Reading a minibinder interface, swap by swap

The target is a molybdenum cofactor carrier from Gammaproteobacteria: MFKMKRLPIPENSPLTIITGGQTGADRAGLDAAYRLRIPTSGYVPRGCKTENGPDFTLRRYNVVEHDSDKYQPRTVANIQHADVTVILSPKRNSKGTALTLDTCIEFNKPHIILSALDKKDENDALTFFHFFPHRIINIAGNRESVCPGLHVAAGKFLMNTLSMHLKEKGWLKPDITRRAPGHFSFTGD

The starting binder has 63 residues: MKEKDRMSKEEYEIMSGFVLEAVEEKYGKEAAEEYKKALEILYEKLPYEELSSLLIKLYRELK

Predicted structure:
Amino acid sequence: MFKMKRLPIPENSPLTIITGGQTGADRAGLDAAYRLRIPTSGYVPRGCKTENGPDFTLRRYNVVEHDSDKYQPRTVANIQHADVTVILSPKRNSKGTALTLDTCIEFNKPHIILSALDKKDENDALTFFHFFPHRIINIAGNRESVCPGLHVAAGKFLMNTLSMHLKEKGWLKPDITRRAPGHFSFTGD
Amino acid sequence: MKEKDRMSKEEYEIMSGFVLEAVEEKYGKEAAEEYKKALEILYEKLPYEELSSLLIKLYRELK
């Protein structure tokens, strides 16, 4: 039985993004949250393994290495830890996406799967966030080798969707170091 | 539909609750009661992804 290490989720933050640390959707989730100054974390395989080998740049995102070096145990751990899971999978038939979907249903975790990553999908995600508590959002989806270009596409999608969400929730405030309208950062508090 | 593909009752009640509130606001309480009956039938028949997509779409159309 896996002995669960706790994720370092800020207690006073209304939103934290977690991922499994893989290429593609997972990395896009970490990068987008980081740019918006949303706290990040997530269980990653022991050794910070990705399909491209160990990636120790993941450590800047406050990730926790799972005891296992396999992908499945940390996928399960992230789904169980999060309030909701957002799945960015233009290639819906991948084994990783199937595992994620099956796990979400097994543990009664609200989730949404998005494939086009267009304006309709942005609006669907925002509607989904309206339905459920989502203090901790797990981002999952295809790895880059399964869907080349996904890191860029999912990154743009998440920047748009999360920034609009922060604005709607009032979780942005003007950055006092800026002179132009629309310069905001996640307040967190 | 396989039981493992089914939305939990708790999740369904949360999502359908938002949809039914929107129906009542736009079309009145009698319409909301009719929508509730229809949604309960769909809950029994649709797997998670189809039901979730339907509920999201209905909410957006009603708002």

The site combines a helical face of the target (D124, T127, H130, F131), a strand (H111 to I113) and nearby loops (R92, N108, P110, F132). The binder meets it mainly with helices 1 and 3. Every structure and binding outcome here is computed, and none is measured. Each round makes swaps in the parent sequence, the best binder so far.

Round 1. Problem: The swaps are K to M at position 4, E to I at 49 and Y to V at 59. Binder K4 grazes target I105, E49 hydrogen-bonds to target H111, and Y59 lies against target T127, H130 and F131, hydrogen-bonding to H130. Would these swaps strengthen the predicted grip? Solution: No, they weaken it greatly, and no reliable pose emerges. Neither isoleucine nor valine has a side chain that can hydrogen-bond, which may account for the loss.

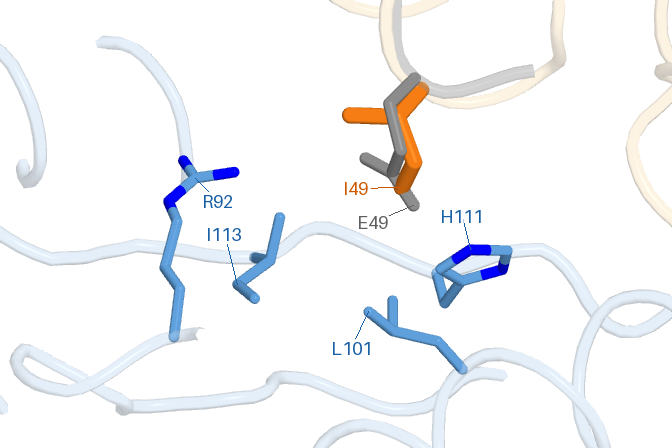
E to I at 49, overlaid on the parent's pose near target R92 and H111, with the old side chain gray, the new one orange and target residues blue. Each close-up shows one of several predicted models, with close polar atoms joined by dashes; some don't hold up in repeat predictions, and the text doesn't count them.

Round 2. Problem: Take I to E at position 14, M to L at 15 and R to Y at 60. Binder I14 touches target F132, and M15 touches both F131 and F132. R60 rests on target N123 and T127 and forms a salt bridge with D124. Would the modelled binding get worse or better? Solution: Far worse, with no dependable placement. Putting a charge beside an aromatic patch while removing a salt bridge is plausibly costly.

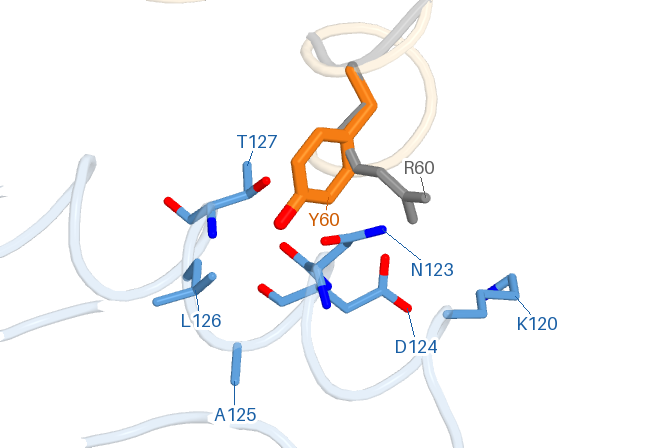
R to Y at 60, overlaid on the parent's pose near target N123, D124 and T127.

Round 3. Problem: Consider E to Y at position 11, M to F at 15 and E to K at 49. Binder E11 sits against target P110 and F132, M15 against F131 and F132, and E49 bonds to H111. Would ordering this variant give you a better predicted binder? Solution: No, a much worse one. Y11 adds a hydrogen bond to the backbone of target N108, and F15 keeps both aromatic neighbours. However, K49 sits near the target's positive R92, and binder Y48 loses its I105 contact and a bond to H111. Repulsion and disturbed packing may outweigh the additions.

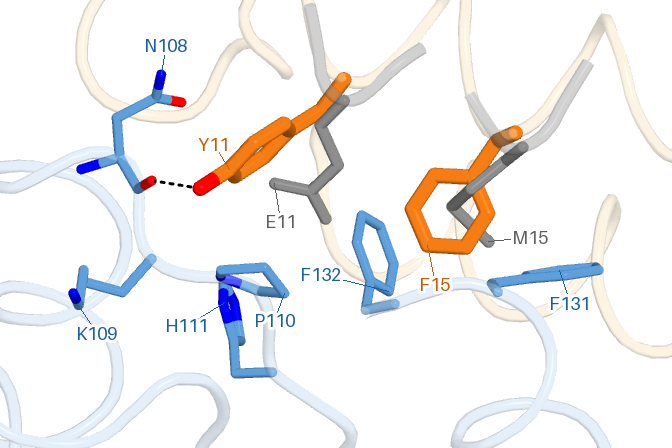
E to Y at 11 and M to F at 15, with target N108, P110, F131 and F132.

Round 4. Problem: Binder E49 bonds to target H111, while I56 nestles among target I112, D124, T127 and F131. Would E to L at position 49 and I to Q at 56 tighten the computed hold? Solution: No, they loosen it sharply, leaving the pose uncertain. A polar contact turns greasy and a greasy one turns polar, so both may be mismatched.

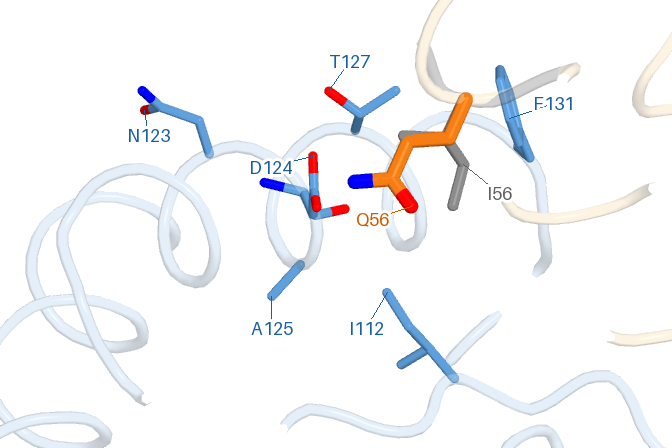
I to Q at 56, overlaid on the parent's pose near target I112, T127 and F131.

Round 5. Problem: Binder S8, in a loop, touches target N108, and R60 pairs with target D124. Would S to N at position 8 and R to T at 60 make predicted binding worse or better? Solution: Much worse. N8 still touches N108, and T60 hydrogen-bonds to target T127. The salt bridge is gone, though, and a short neutral side chain is probably a poor substitute.

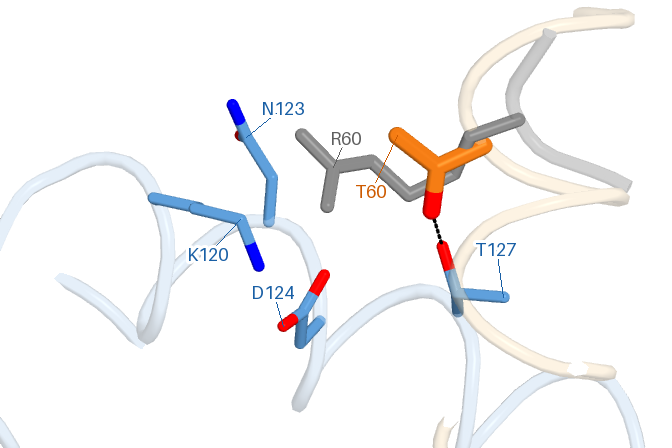
R to T at 60, with target N123, D124 and T127.

Round 6. Problem: Binder E11 touches target P110 and F132. Y48 leans on target I105 and H111, hydrogen-bonding to the latter's backbone and side chain. Should you expect a better binder from E to T at position 11 and Y to N at 48? Solution: No, a far worse one, which the prediction cannot place with confidence. Asparagine can hydrogen-bond, but it likely lacks the tyrosine's reach and broad surface.

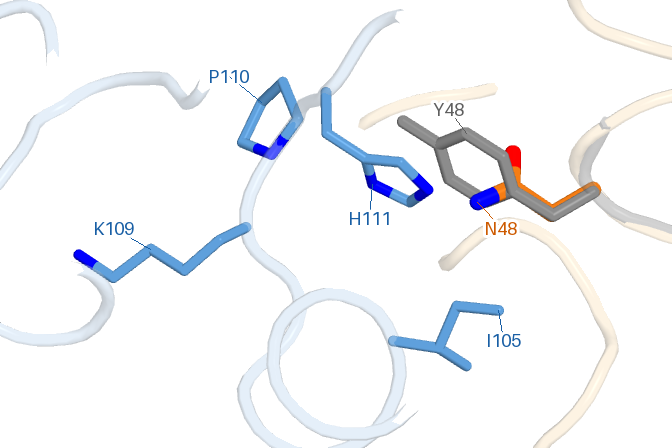
Y to N at 48, overlaid on the parent's pose near target I105 and H111.

Round 7. Problem: Binder E11 rests on target P110 and F132, and S53 in helix 3 has no steady partner. Would E to Q at position 11 and S to R at 53 strengthen the modelled grip? Solution: Yes, and this becomes the parent sequence. Q11 keeps its packing and hydrogen-bonds to the backbone and side chain of target N108, as suits an amide that both donates and accepts. R53 touches target I112, bonds to the I113 backbone and forms salt bridges with D121 and D124, despite nearby K120. Binder E49 trades H111 for a salt bridge with target R92. Either swap could be behind the gain.

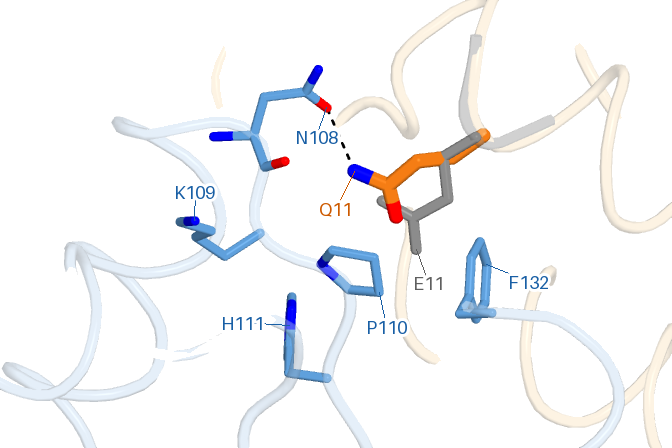
E to Q at 11, with target N108, P110 and F132.

Round 8. Problem: Binder I56 now contacts target D124, T127 and F131, and R60 still pairs with D124. Would I to A at position 56 and R to L at 60 leave computed binding worse or better? Solution: Far worse, and no trustworthy pose remains. Alanine probably leaves a gap against the target helix, and leucine cannot pair with an acid.

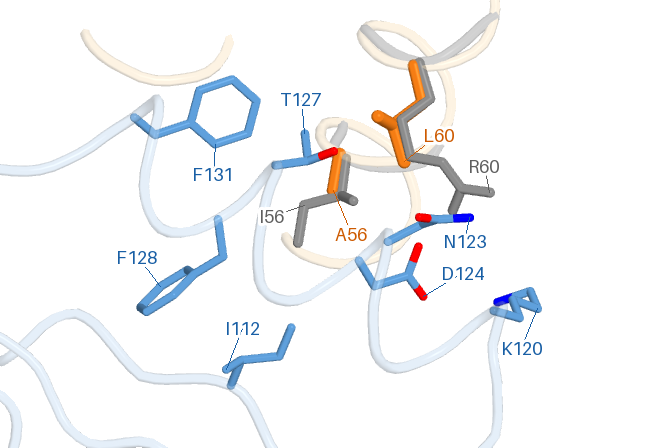
I to A at 56 and R to L at 60, overlaid on the parent's pose near target D124, T127 and F131.

Round 9. Problem: Binder E49 pairs with target R92 and touches I113, while I56 lies against D124, T127 and F131. Would ordering E to D at position 49 and I to W at 56 get you a better predicted binder? Solution: No, a worse one. The shorter D49 finds no steady partner. W56 spreads across target I112, T127, F128, F131 and F132, but the binder sits differently, suggesting that the large ring does not fit the parent's arrangement.

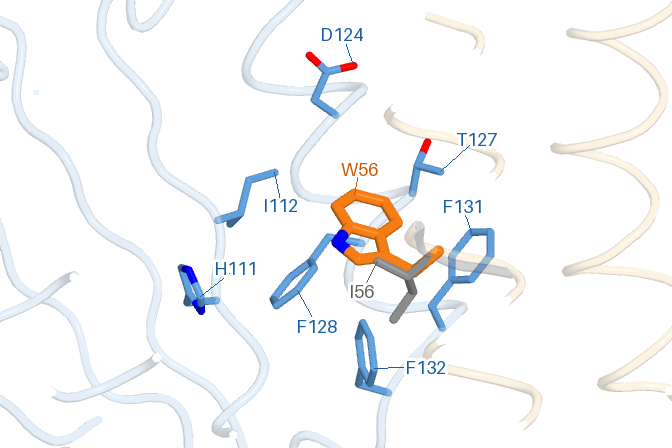
I to W at 56, with the old binder overlaid on the new pose near target F128, F131 and F132.

Round 10. Problem: Binder K4 just brushes target I105, and Y59 covers target T127, H130 and F131. Would K to W at position 4 and Y to S at 59 firm up the predicted grip? Solution: No, it weakens greatly. W4 still only brushes I105, S59 retains just F131, and binder R53 loses target I112 and D121. The missing ring and its bond to H130 are the likelier cause.

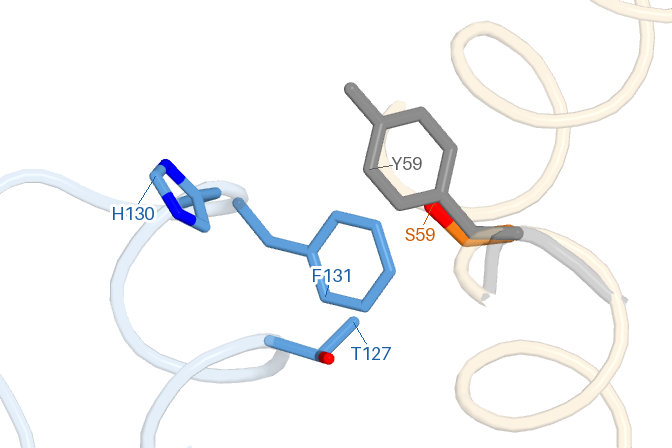
Y to S at 59, with target T127, H130 and F131.

Round 11. Problem: Binder E49 pairs with target R92, and Y59 hydrogen-bonds to target H130. Would E to R at position 49 and Y to N at 59 make modelled binding worse or better? Solution: Much worse, without a settled pose. Arginine would face another positive charge, and asparagine probably cannot span the surface that tyrosine covers.

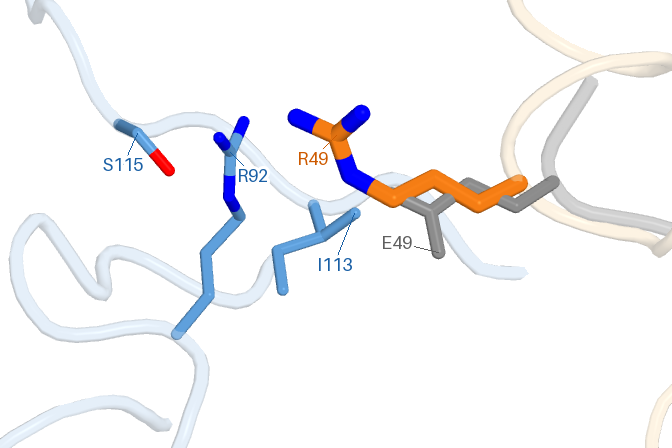
E to R at 49, with target R92 and I113.

Round 12. Problem: Binder E3, in a loop, and L42, in helix 2, have no steady target contacts, and L55 only skims target F131. Should you expect a better binder from E to K at position 3, L to A at 42 and L to F at 55? Solution: Yes, a better one, and all three swaps enter the parent sequence. K3 and A42 remain without partners, and F55 still skims F131. Elsewhere, binder V19 reaches target F131, I56 trades F131 for F128, and R53 loses I112 and D121. These contacts do not clearly explain the gain.

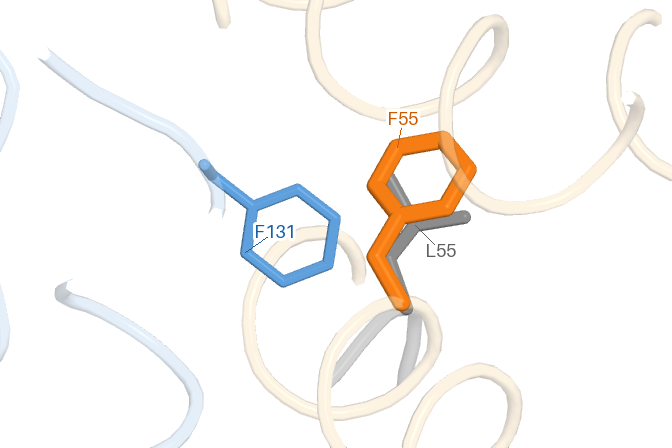
L to F at 55, with target F131.

Round 13. Problem: Binder F18 lies against target F131, and E49 pairs with target R92 and touches I113. Would F to H at position 18 and E to Q at 49 strengthen the computed grip? Solution: Yes, and both are carried forward. H18 keeps a ring against F131 and adds a hydrogen bond to its backbone. Q49 gives up the salt bridge and bonds to target H111. Binder Y59 regains its bond to target H130, while V19 leaves F131 and R53 loses its bond to I113. Similar shapes with different bonding groups may suit both spots, though neither swap is tested alone.

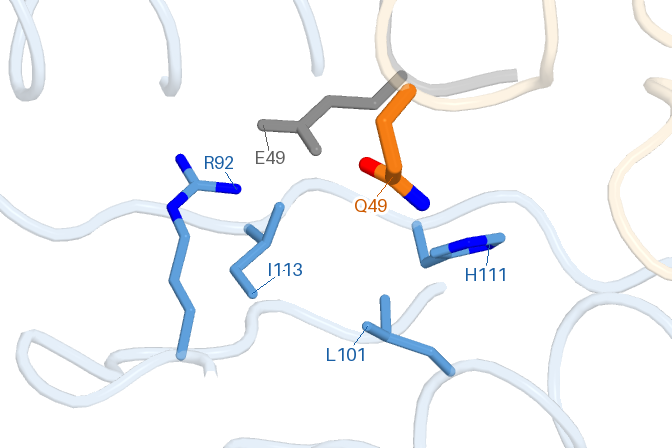
E to Q at 49, with target R92, H111 and I113.

Round 14. Problem: Binder E10 hydrogen-bonds to target N108, and Y59 contacts target T127, H130 and F131. Would E to K at position 10 and Y to L at 59 make predicted binding worse or better? Solution: Far worse, with no convincing pose. Lysine may disrupt the N108 bond, and leucine offers bulk without a ring or hydroxyl. Valine, serine and asparagine at 59 also accompany large losses, which points to a need for both features.

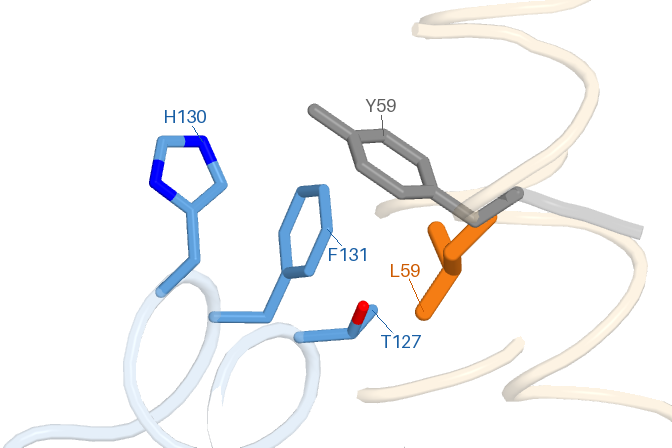
Y to L at 59, overlaid on the parent's pose near target T127, H130 and F131.

Round 15. Problem: Binder R6 grazes target I105, while Y48 touches I105 and hydrogen-bonds to target H111. Would ordering R to S at position 6 and Y to H at 48 give you a better predicted binder? Solution: No, a worse one. S6 has no steady contact. H48 still touches I105 and H111 but makes no hydrogen bonds, and binder Y59 loses its bond to target H130. The smaller ring seems to preserve packing without the hydroxyl's reach.

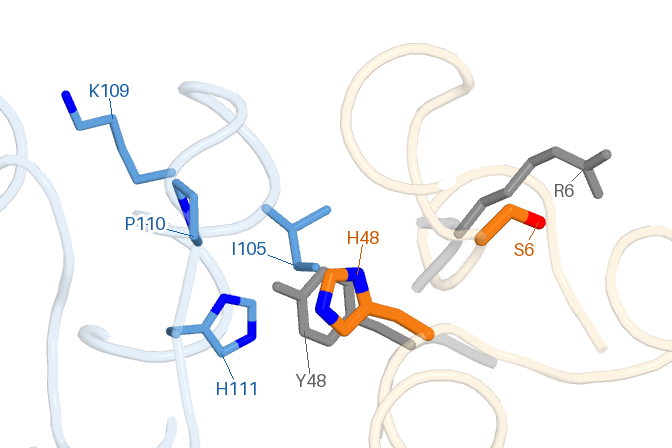
Y to H at 48 and R to S at 6, with target I105 and H111.

Round 16. Problem: Binder I14 rests on target F132, and Y48 on target I105 and H111. Would I to S at position 14 and Y to L at 48 improve the modelled hold? Solution: No, it weakens drastically, and the placement is uncertain. Serine offers F132 little nonpolar surface, and leucine cannot replace the bonds to H111, so both may contribute.

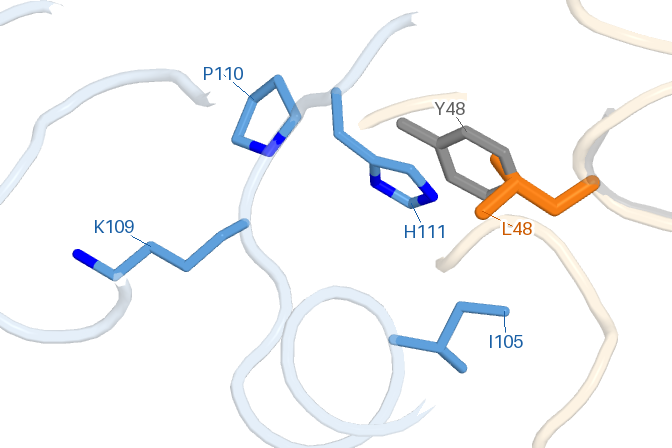
Y to L at 48, overlaid on the parent's pose near target I105 and H111.

Round 17. Problem: Binder Y48 bonds to target H111, and R60 pairs with target D124. Would Y to H at position 48 and R to T at 60 leave computed binding worse or better? Solution: Far worse. H48 merely touches H111, and T60 bonds to target T127 with no salt bridge. Binder I56 gains contact with target I112, evidently too little to compensate. The drop exceeds that of round 15, consistent with an added cost from losing R60.

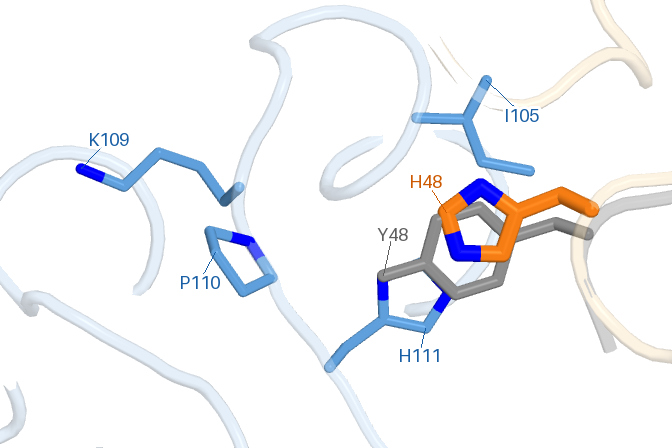
Y to H at 48, with target I105 and H111.

The best design is the one from round 13, which carries the swaps of rounds 7, 12 and 13. It is predicted to bind far better than the start, with a confidently modelled interface: MKKKDRMSKEQYEIMSGHVLEAVEEKYGKEAAEEYKKALEIAYEKLPYQELSRLFIKLYRELK

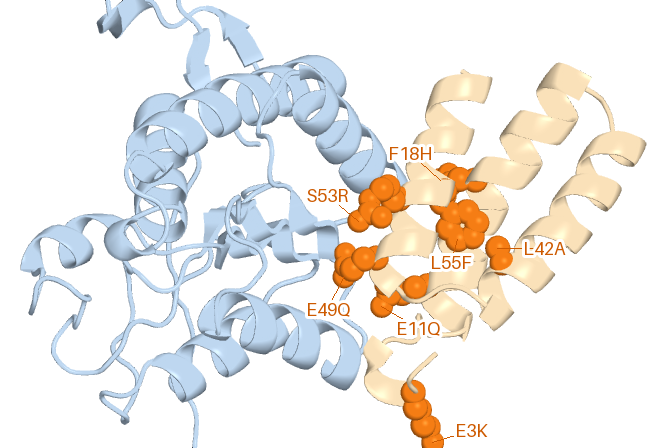
The final complex, with the target pale blue, the binder pale orange and side chains that differ from the start as orange spheres.

What does this target want? Since the swaps always come in groups, each preference is an inference. On binder helix 3, the predictions favor tyrosine at 48 for target I105 and H111, tyrosine at 59 for T127, H130 and F131, and arginine at 60 for D124. They also favor a medium nonpolar side chain at 56 and glutamine or glutamate at 49. R53 arrives with a gain, but its salt bridges are absent from the final model, so its role is less certain.

On helix 1, they favor nonpolar I14 and M15 against the target's F131 and F132 patch, with histidine at 18 bonding to the F131 backbone. Binder S8, E10 and Q11 supply polar groups around target N108. The predictions disfavor shrinking either tyrosine, removing the charge at 60, making 14 polar, placing a tiny, polar or very large residue at 56, and putting a greasy or positive one at 49 near target R92.